# Reshaping a minibinder for an antibiotic biosynthesis monooxygenase

The target is an antibiotic biosynthesis monooxygenase, or possibly one domain of it.

Target sequence: MYIVMNELHVSPEKKKMLHQRFGKASTNMANVKGCLEFMFLSNEQDDKKEIVFTKWASKEDYQNWLSSESFAKAHRNSASSEEQKPTANANELHTYELIHHFQGE

Starting minibinder, 72 residues: GLEDEAYAIFRAFMRKLRKMSPEDAIREFRRMRRGMSPEEAQAALEVMRELRYSVPPENQRVLQRVIDDLRQ

Here is the predicted structure of the unmutated complex.
């Protein structure tokens, strides 16, 4: 299994809009082959940090998504928010291979 | 339309990165760029800039080289 965490740095005044958009993204991700989980996380200690968490059956499934219409569509629909902050430090995306896993009941 | 083509260019480039070295993918992109109108190049630039932060760091570095090419 393969995990992707994208840490977003977002101004607090944009959080409501962002939460609504990722609610729609969650629904769209349910139809993406190999996407097992989607979570959008807000940092309780730092109100400027959010994480988009996705879990994939394989690295290949994630890579297929990156070149898919679904990926492009998700970004195309964010047009109204495009006073974007262009700094490279605004997002930190890391990919992980799952080594050990426990799922509780 | 022009925006749809720009997203298709991005998707095709991401597929190439899975099949060939970054150097080969950039070389093929440079050949395709020579046939772009200024409007097509600008649209591709905007899409590449928009999406680069949503891909893994290795791909971000490669996309930055493509972005630099598109500015010229």
């Amino acid at each position: 299994m393969y995990i992707v965490m994208n840490e977003l740095h977002v101004s607090p005044e944009k959080k409501k809009m962002l939460h609504q958009r990722f609610g729609k993204a969650s629904t769209n991700m349910a139809n993406v082959k190999g996407c097992l989980e989607f979570m959008f996380l807000s940092n309780e200690q730092d109100d400027k940090k959010e994480i988009v968490f996705t879990k994939w059956a394989s690295k290949e499934d994630y890579q297929n998504w990156l070149s898919s219409e679904s990926f492009a569509k998700a970004h195309r629909n964010s047009a109204s928010s495009e006073e974007q902050k262009p700094t490279a430090n605004a997002n930190e995306l890391h990919t992980y291979e799952l080594i050990h896993h426990f799922q509780g009941e | 339309g022009l925006e749809d083509e720009a997203y298709a260019i991005f998707r095709a480039f991401m597929r190439k990165l899975r099949k060939m070295s970054p150097e080969d993918a950039i070389r093929e992109f440079r050949r395709m760029r020579r046939g772009m109108s200024p409007e097509e190049a600008q649209a591709a630039l905007e899409v590449m800039r928009e999406l680069r932060y949503s891909v893994p760091p290795e791909n971000q570095r490669v996309l930055q080289r493509v972005i630099d090419d598109l500015r010229q």

The site is mostly helical, spanning target Y62 to A79, with strand residues N91, L93 and T95 alongside. All structures and binding outcomes here are computed, not measured. Each variant is compared with the incumbent, the best design so far, and swaps always refer to the binder.

## Y7E+R15Q

Problem: In binder helix 1, Y7 rests against target A72 and R76, while R15 grazes target S67. True or false: Y7E+R15Q would impair recognition?

Solution: True, predicted recognition is greatly impaired, and no reliable pose emerges. Losing the aromatic ring is a plausible cause, though the swaps are not separated.

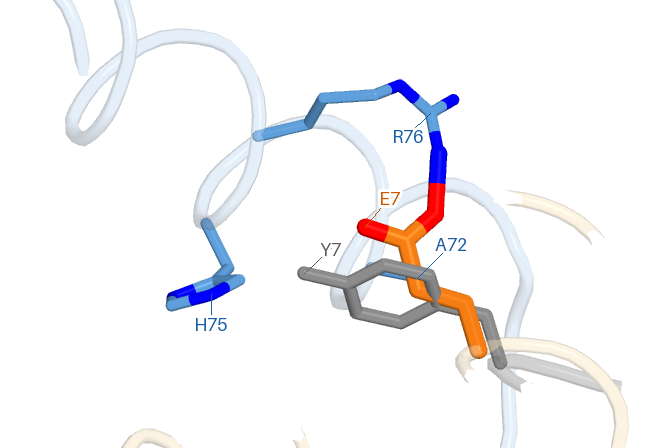
Y7E near target A72, H75 and R76, with the old side chain gray, the new one orange and target residues blue. Only one of the repeated predictions is pictured each time, with dashes for its possible hydrogen bonds; the text counts only contacts that most of the models share.

## V55I+P57M

Problem: Binder loop residue V55 skims target L66, F71 and L93, and P57 in helix 4 brushes target L93. Would V55I+P57M be preferred over the incumbent?

Solution: No, neither is predicted to bind better. I55 meets target F71 and M57 meets target N91, but the added packing brings no evident advantage.

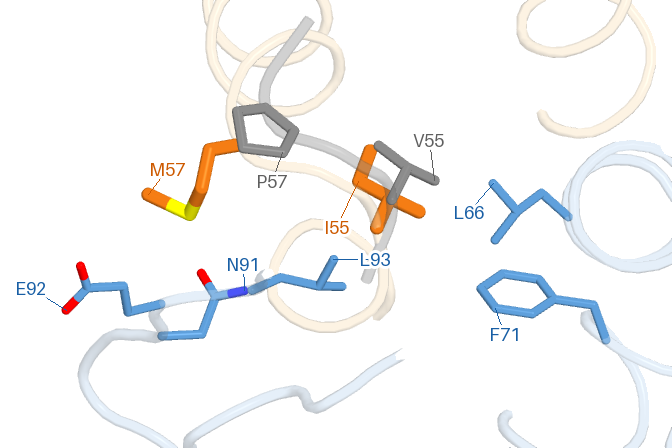
V55I+P57M near target L66, F71, N91 and L93.

## R11H

Problem: Binder R11, in helix 1, lies along target S67, S68 and E69, hydrogen bonding to the S67 backbone. Does R11H push affinity up or down?

Solution: Neither direction, by prediction. Histidine bonds to the backbone of target S67 and E69, so it apparently substitutes adequately for arginine.

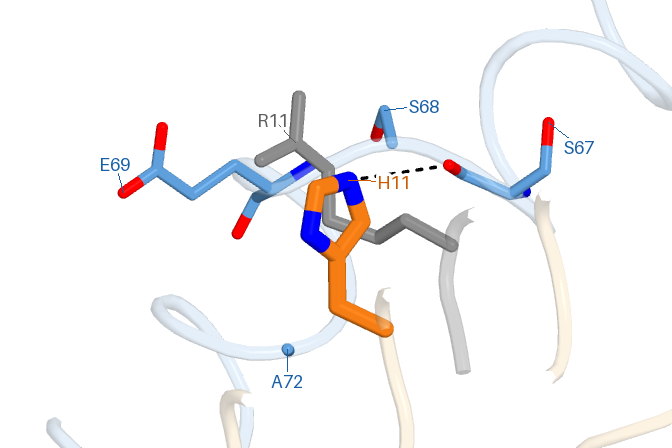
R11H near target S67, S68, E69 and A72.

## D4Q+R11L

Problem: In binder helix 1, D4 forms a salt bridge with target R76, and R11 bonds to target S67. Is binding better with D4Q+R11L?

Solution: No, predicted binding is worse, without a dependable pose. Both polar interactions are given up together, so neither swap can take the blame alone.

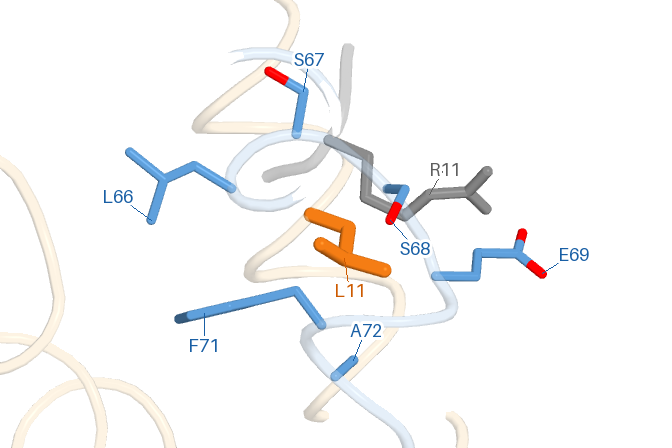
R11L near target S67, S68, E69 and A72.

## Y7R

Problem: Binder Y7 sets its ring against target A72 and R76. Would adopting Y7R improve our hit?

Solution: No, it is a large predicted setback, with no convincing pose. Arginine probably lacks the flat packing surface needed here, and its charge may repel target R76.

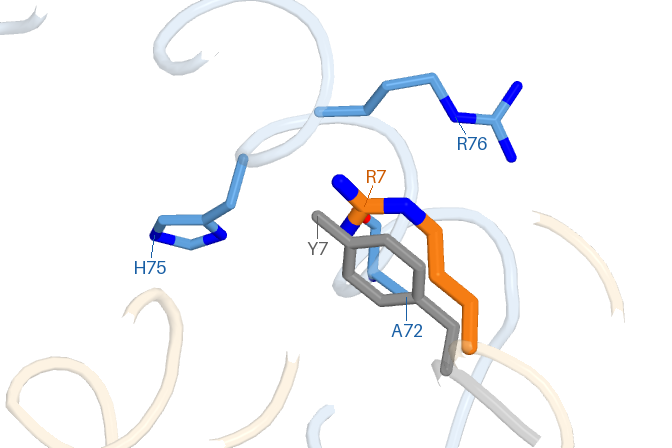
Y7R near target A72, H75 and R76.

## R11D+L51Y

Problem: Binder R11 contacts target S67 through E69, and L51 in helix 3 nestles against target F71 and H75. True or false: R11D+L51Y would impair recognition?

Solution: True, computed recognition falls sharply and the pose is uncertain. Aspartate might repel target E69, tyrosine might crowd the leucine's space, or both.

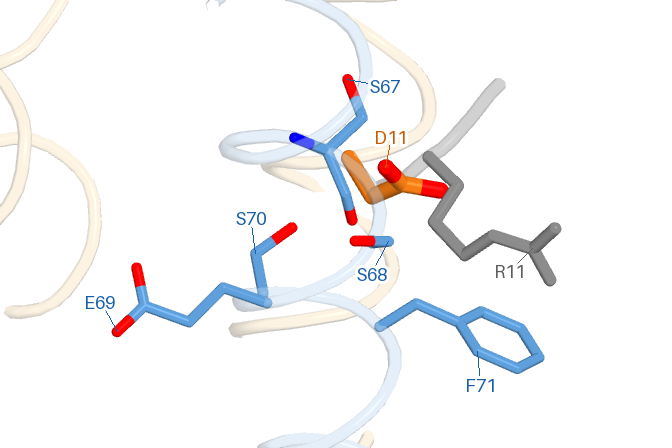
R11D near target S67, S68 and E69.

## Y53N+N59R

Problem: Binder loop residue Y53 leans on target A88 and N91, while N59 in helix 4 just reaches target L66. Would Y53N+N59R be preferred?

Solution: No, the incumbent is predicted to bind better. The variant has no trustworthy pose, leaving no contacts to explain the loss.

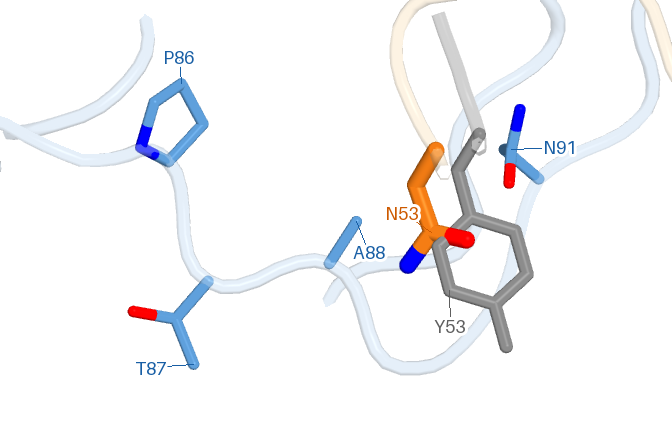
Y53N near target P86, T87, A88 and N91.

## D4S

Problem: Binder D4 pairs its negative charge with target R76. Which way does D4S move affinity?

Solution: Neither way, the prediction suggests. Serine makes no lasting target contact, implying that this salt bridge contributes little, as is common on water-exposed surfaces.

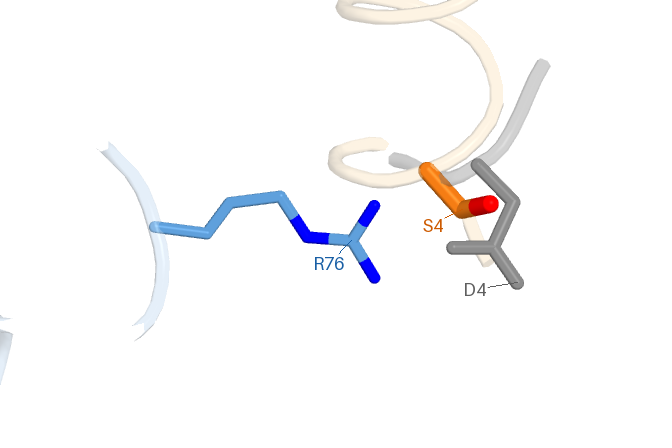
D4S near target R76.

## Y53N

Problem: Binder Y53 lies against target A88 and N91. Is binding better with Y53N alone?

Solution: Yes, predicted binding is far better, and this variant becomes the incumbent. N53 hydrogen bonds through its backbone to target N91, perhaps because a smaller residue lets the loop settle. The earlier loss with Y53N+N59R therefore points to N59R in that setting.

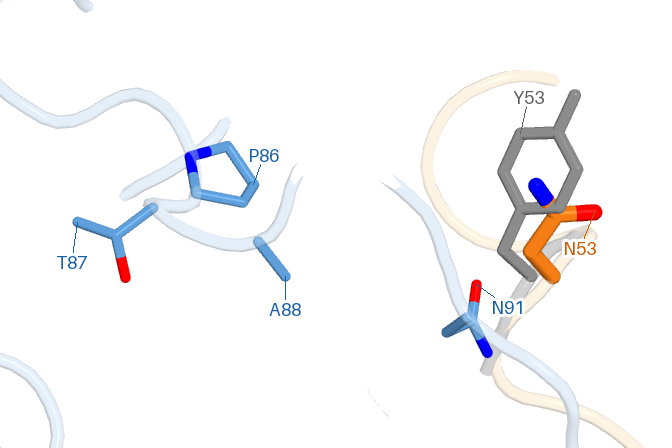
Y53N beside target P86, T87, A88 and N91.

## R18N+E50H

Problem: Binder R18, in helix 1, touches target Q63 and hydrogen bonds to target N64. Binder E50, in helix 3, grazes target A79. Would R18N+E50H improve our hit?

Solution: Yes, it is a predicted improvement, and both swaps carry forward. H50 bonds to the backbone of target H75, N18 only brushes the target, and binder P56 picks up packing against target L93. The new bond may help, but neither swap is tested alone.

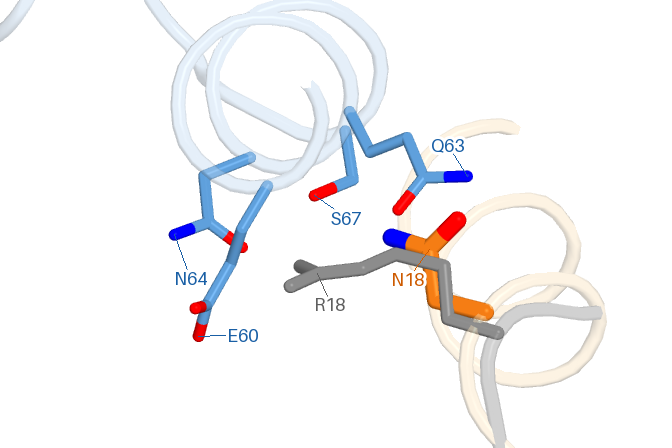
R18N near target E60, Q63, N64 and S67.

## Y7F+M14R

Problem: In binder helix 1, Y7 contacts target A72 and R76, and M14 covers target L66 and S67. True or false: Y7F+M14R would impair recognition?

Solution: True, predicted recognition suffers badly, with no settled pose. Phenylalanine keeps the ring, so placing a charge against hydrophobic target L66 seems the likelier cause.

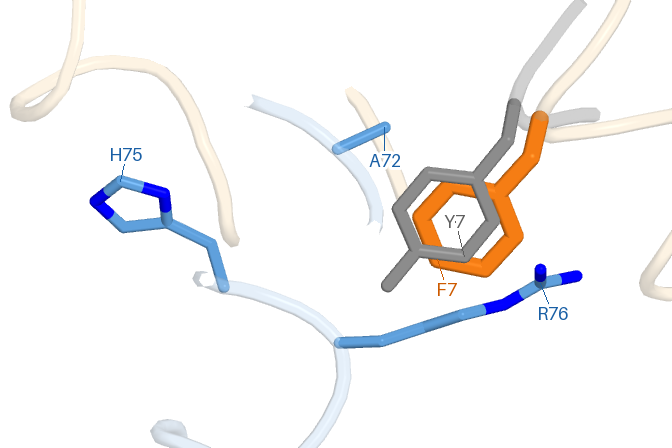
Y7F, overlaid on the earlier design's pose, near target A72, H75 and R76.

## Y7F+R11L

Problem: Binder Y7 sits against target A72 and R76, while binder R11 bonds to the target S67 backbone. Would Y7F+R11L be preferred over the incumbent?

Solution: No, they are predicted to bind about equally. F7 keeps the ring's contacts, suggesting the hydroxyl is dispensable, and L11 meets target S67, S68 and A72. Binder R15 takes over the backbone bond, while binder E3 loses its salt bridge to target R76.

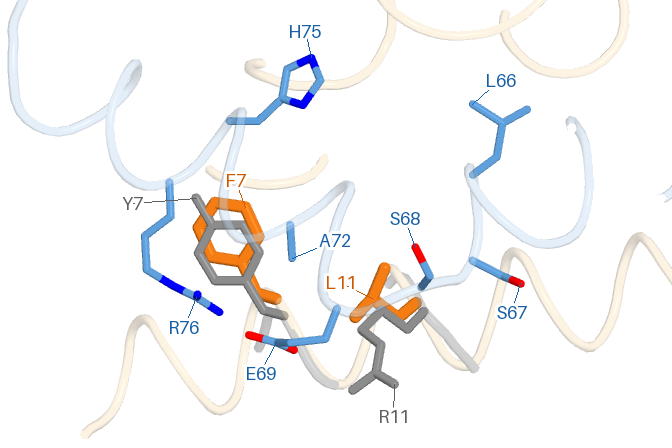
Y7F+R11L near target S67, S68, A72 and R76.

## V55A

Problem: Binder V55 makes only glancing contact with target L66, F71 and L93. Does V55A send affinity up or down?

Solution: Far down, by prediction, and no reliable pose remains. Such light contacts do not explain the size of the drop. Valine may support the loop's shape or shield this hydrophobic patch.

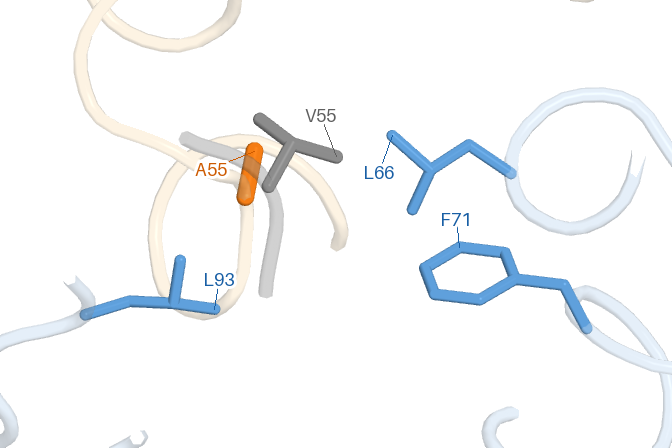
V55A, overlaid on the earlier design's pose, near target L66, F71 and L93.

## F10R+N53Y

Problem: Binder F10, in helix 1, presses against target F71, and the binder's N53 backbone bonds to target N91. Is binding better with F10R+N53Y?

Solution: No, modelled binding is far worse and the pose is unresolved. The variant replaces an aromatic contact with a charge and reverses a favorable swap, so both changes may contribute.

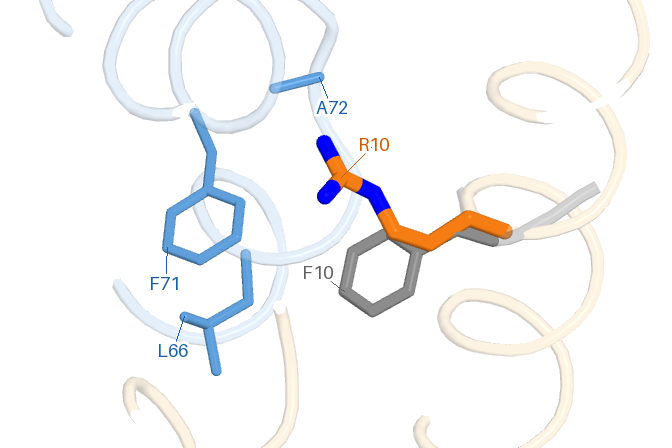
F10R, overlaid on the earlier design's pose, near target L66, F71 and A72.

## R11Y+S54Q

Problem: Binder R11 runs along target S67 through E69, and binder loop residue S54 tucks against target F71 and H75. Would R11Y+S54Q improve our hit?

Solution: No, it is a major predicted setback. Y11 keeps the packing but loses the backbone bond. Q54 hydrogen bonds to target N6, yet neither it nor binder L51 now packs against target F71. Disturbing that cluster may outweigh the new bonds.

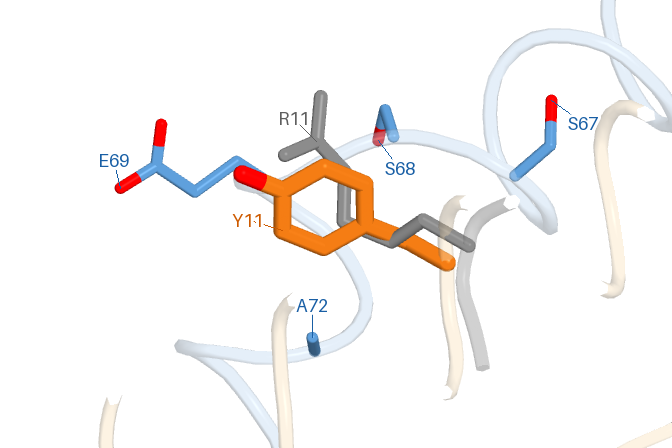
R11Y near target S67, S68, E69 and A72.

## R11L+N59R

Problem: Binder R11 bonds to the target S67 backbone, and binder N59 lightly touches target L66. True or false: R11L+N59R would impair recognition?

Solution: False, predicted recognition improves, and both swaps are kept. L11 covers target S67, S68, E69 and A72, while R59 only skims target Q63 and L66. Binder R15 again supplies the backbone bond, and binder E3 loses its salt bridge. Leucine's packing may help, but both swaps also appear in losing variants, so context seems to matter.

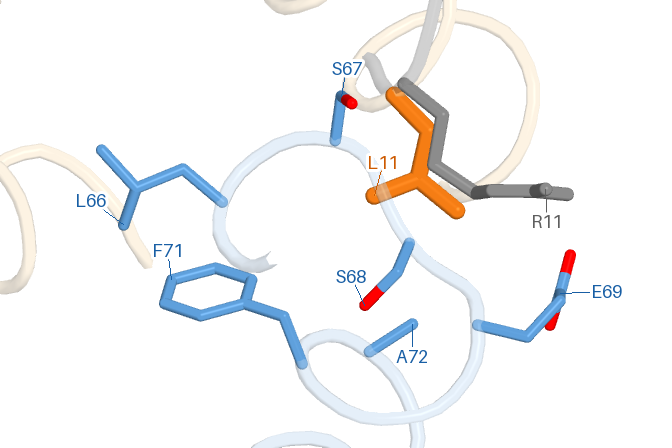
R11L beside target S67, S68, E69 and A72.

## The final design: R11L+R18N+E50H+Y53N+N59R

This is the best design overall, with a confidently modelled interface and far better predicted binding than the start.

Final sequence: GLEDEAYAIFLAFMRKLNKMSPEDAIREFRRMRRGMSPEEAQAALEVMRHLRNSVPPERQRVLQRVIDDLRQ

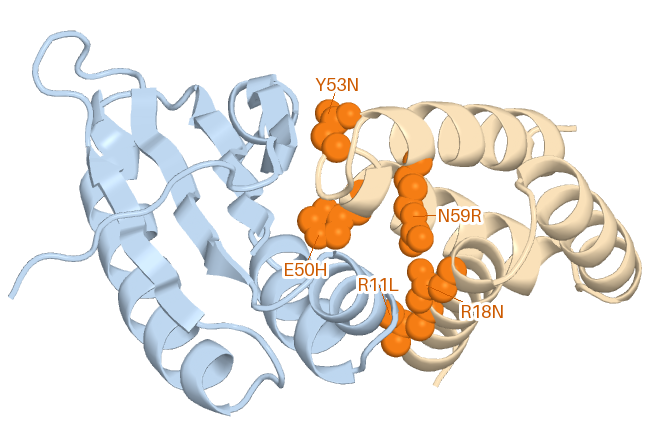
The final complex, with the target pale blue, the binder pale orange and side chains that differ from the start as orange spheres.

## What this target wants

Along binder helix 1, the predictions favor an aromatic ring at position 7 against target A72 and R76, and hydrophobic side chains at 10 and 14 against target F71 and L66. Position 11 accepts arginine, histidine or, in some combinations, leucine, with binder R15 then bonding to target S67.

In binder helix 3 and the following loop, they favor histidine at 50 and asparagine at 53, bonding to target H75 and N91 respectively. Leucine at 51, a small residue at 54, valine or isoleucine at 55 and proline at 56 appear to suit the target's patch around L66, F71 and L93.

The predictions argue against arginine at binder position 7 and alanine at 55. Paired swaps also cast doubt on glutamate at 7, arginine at 10 or 14, aspartate or tyrosine at 11, and extra bulk at 51 or 54.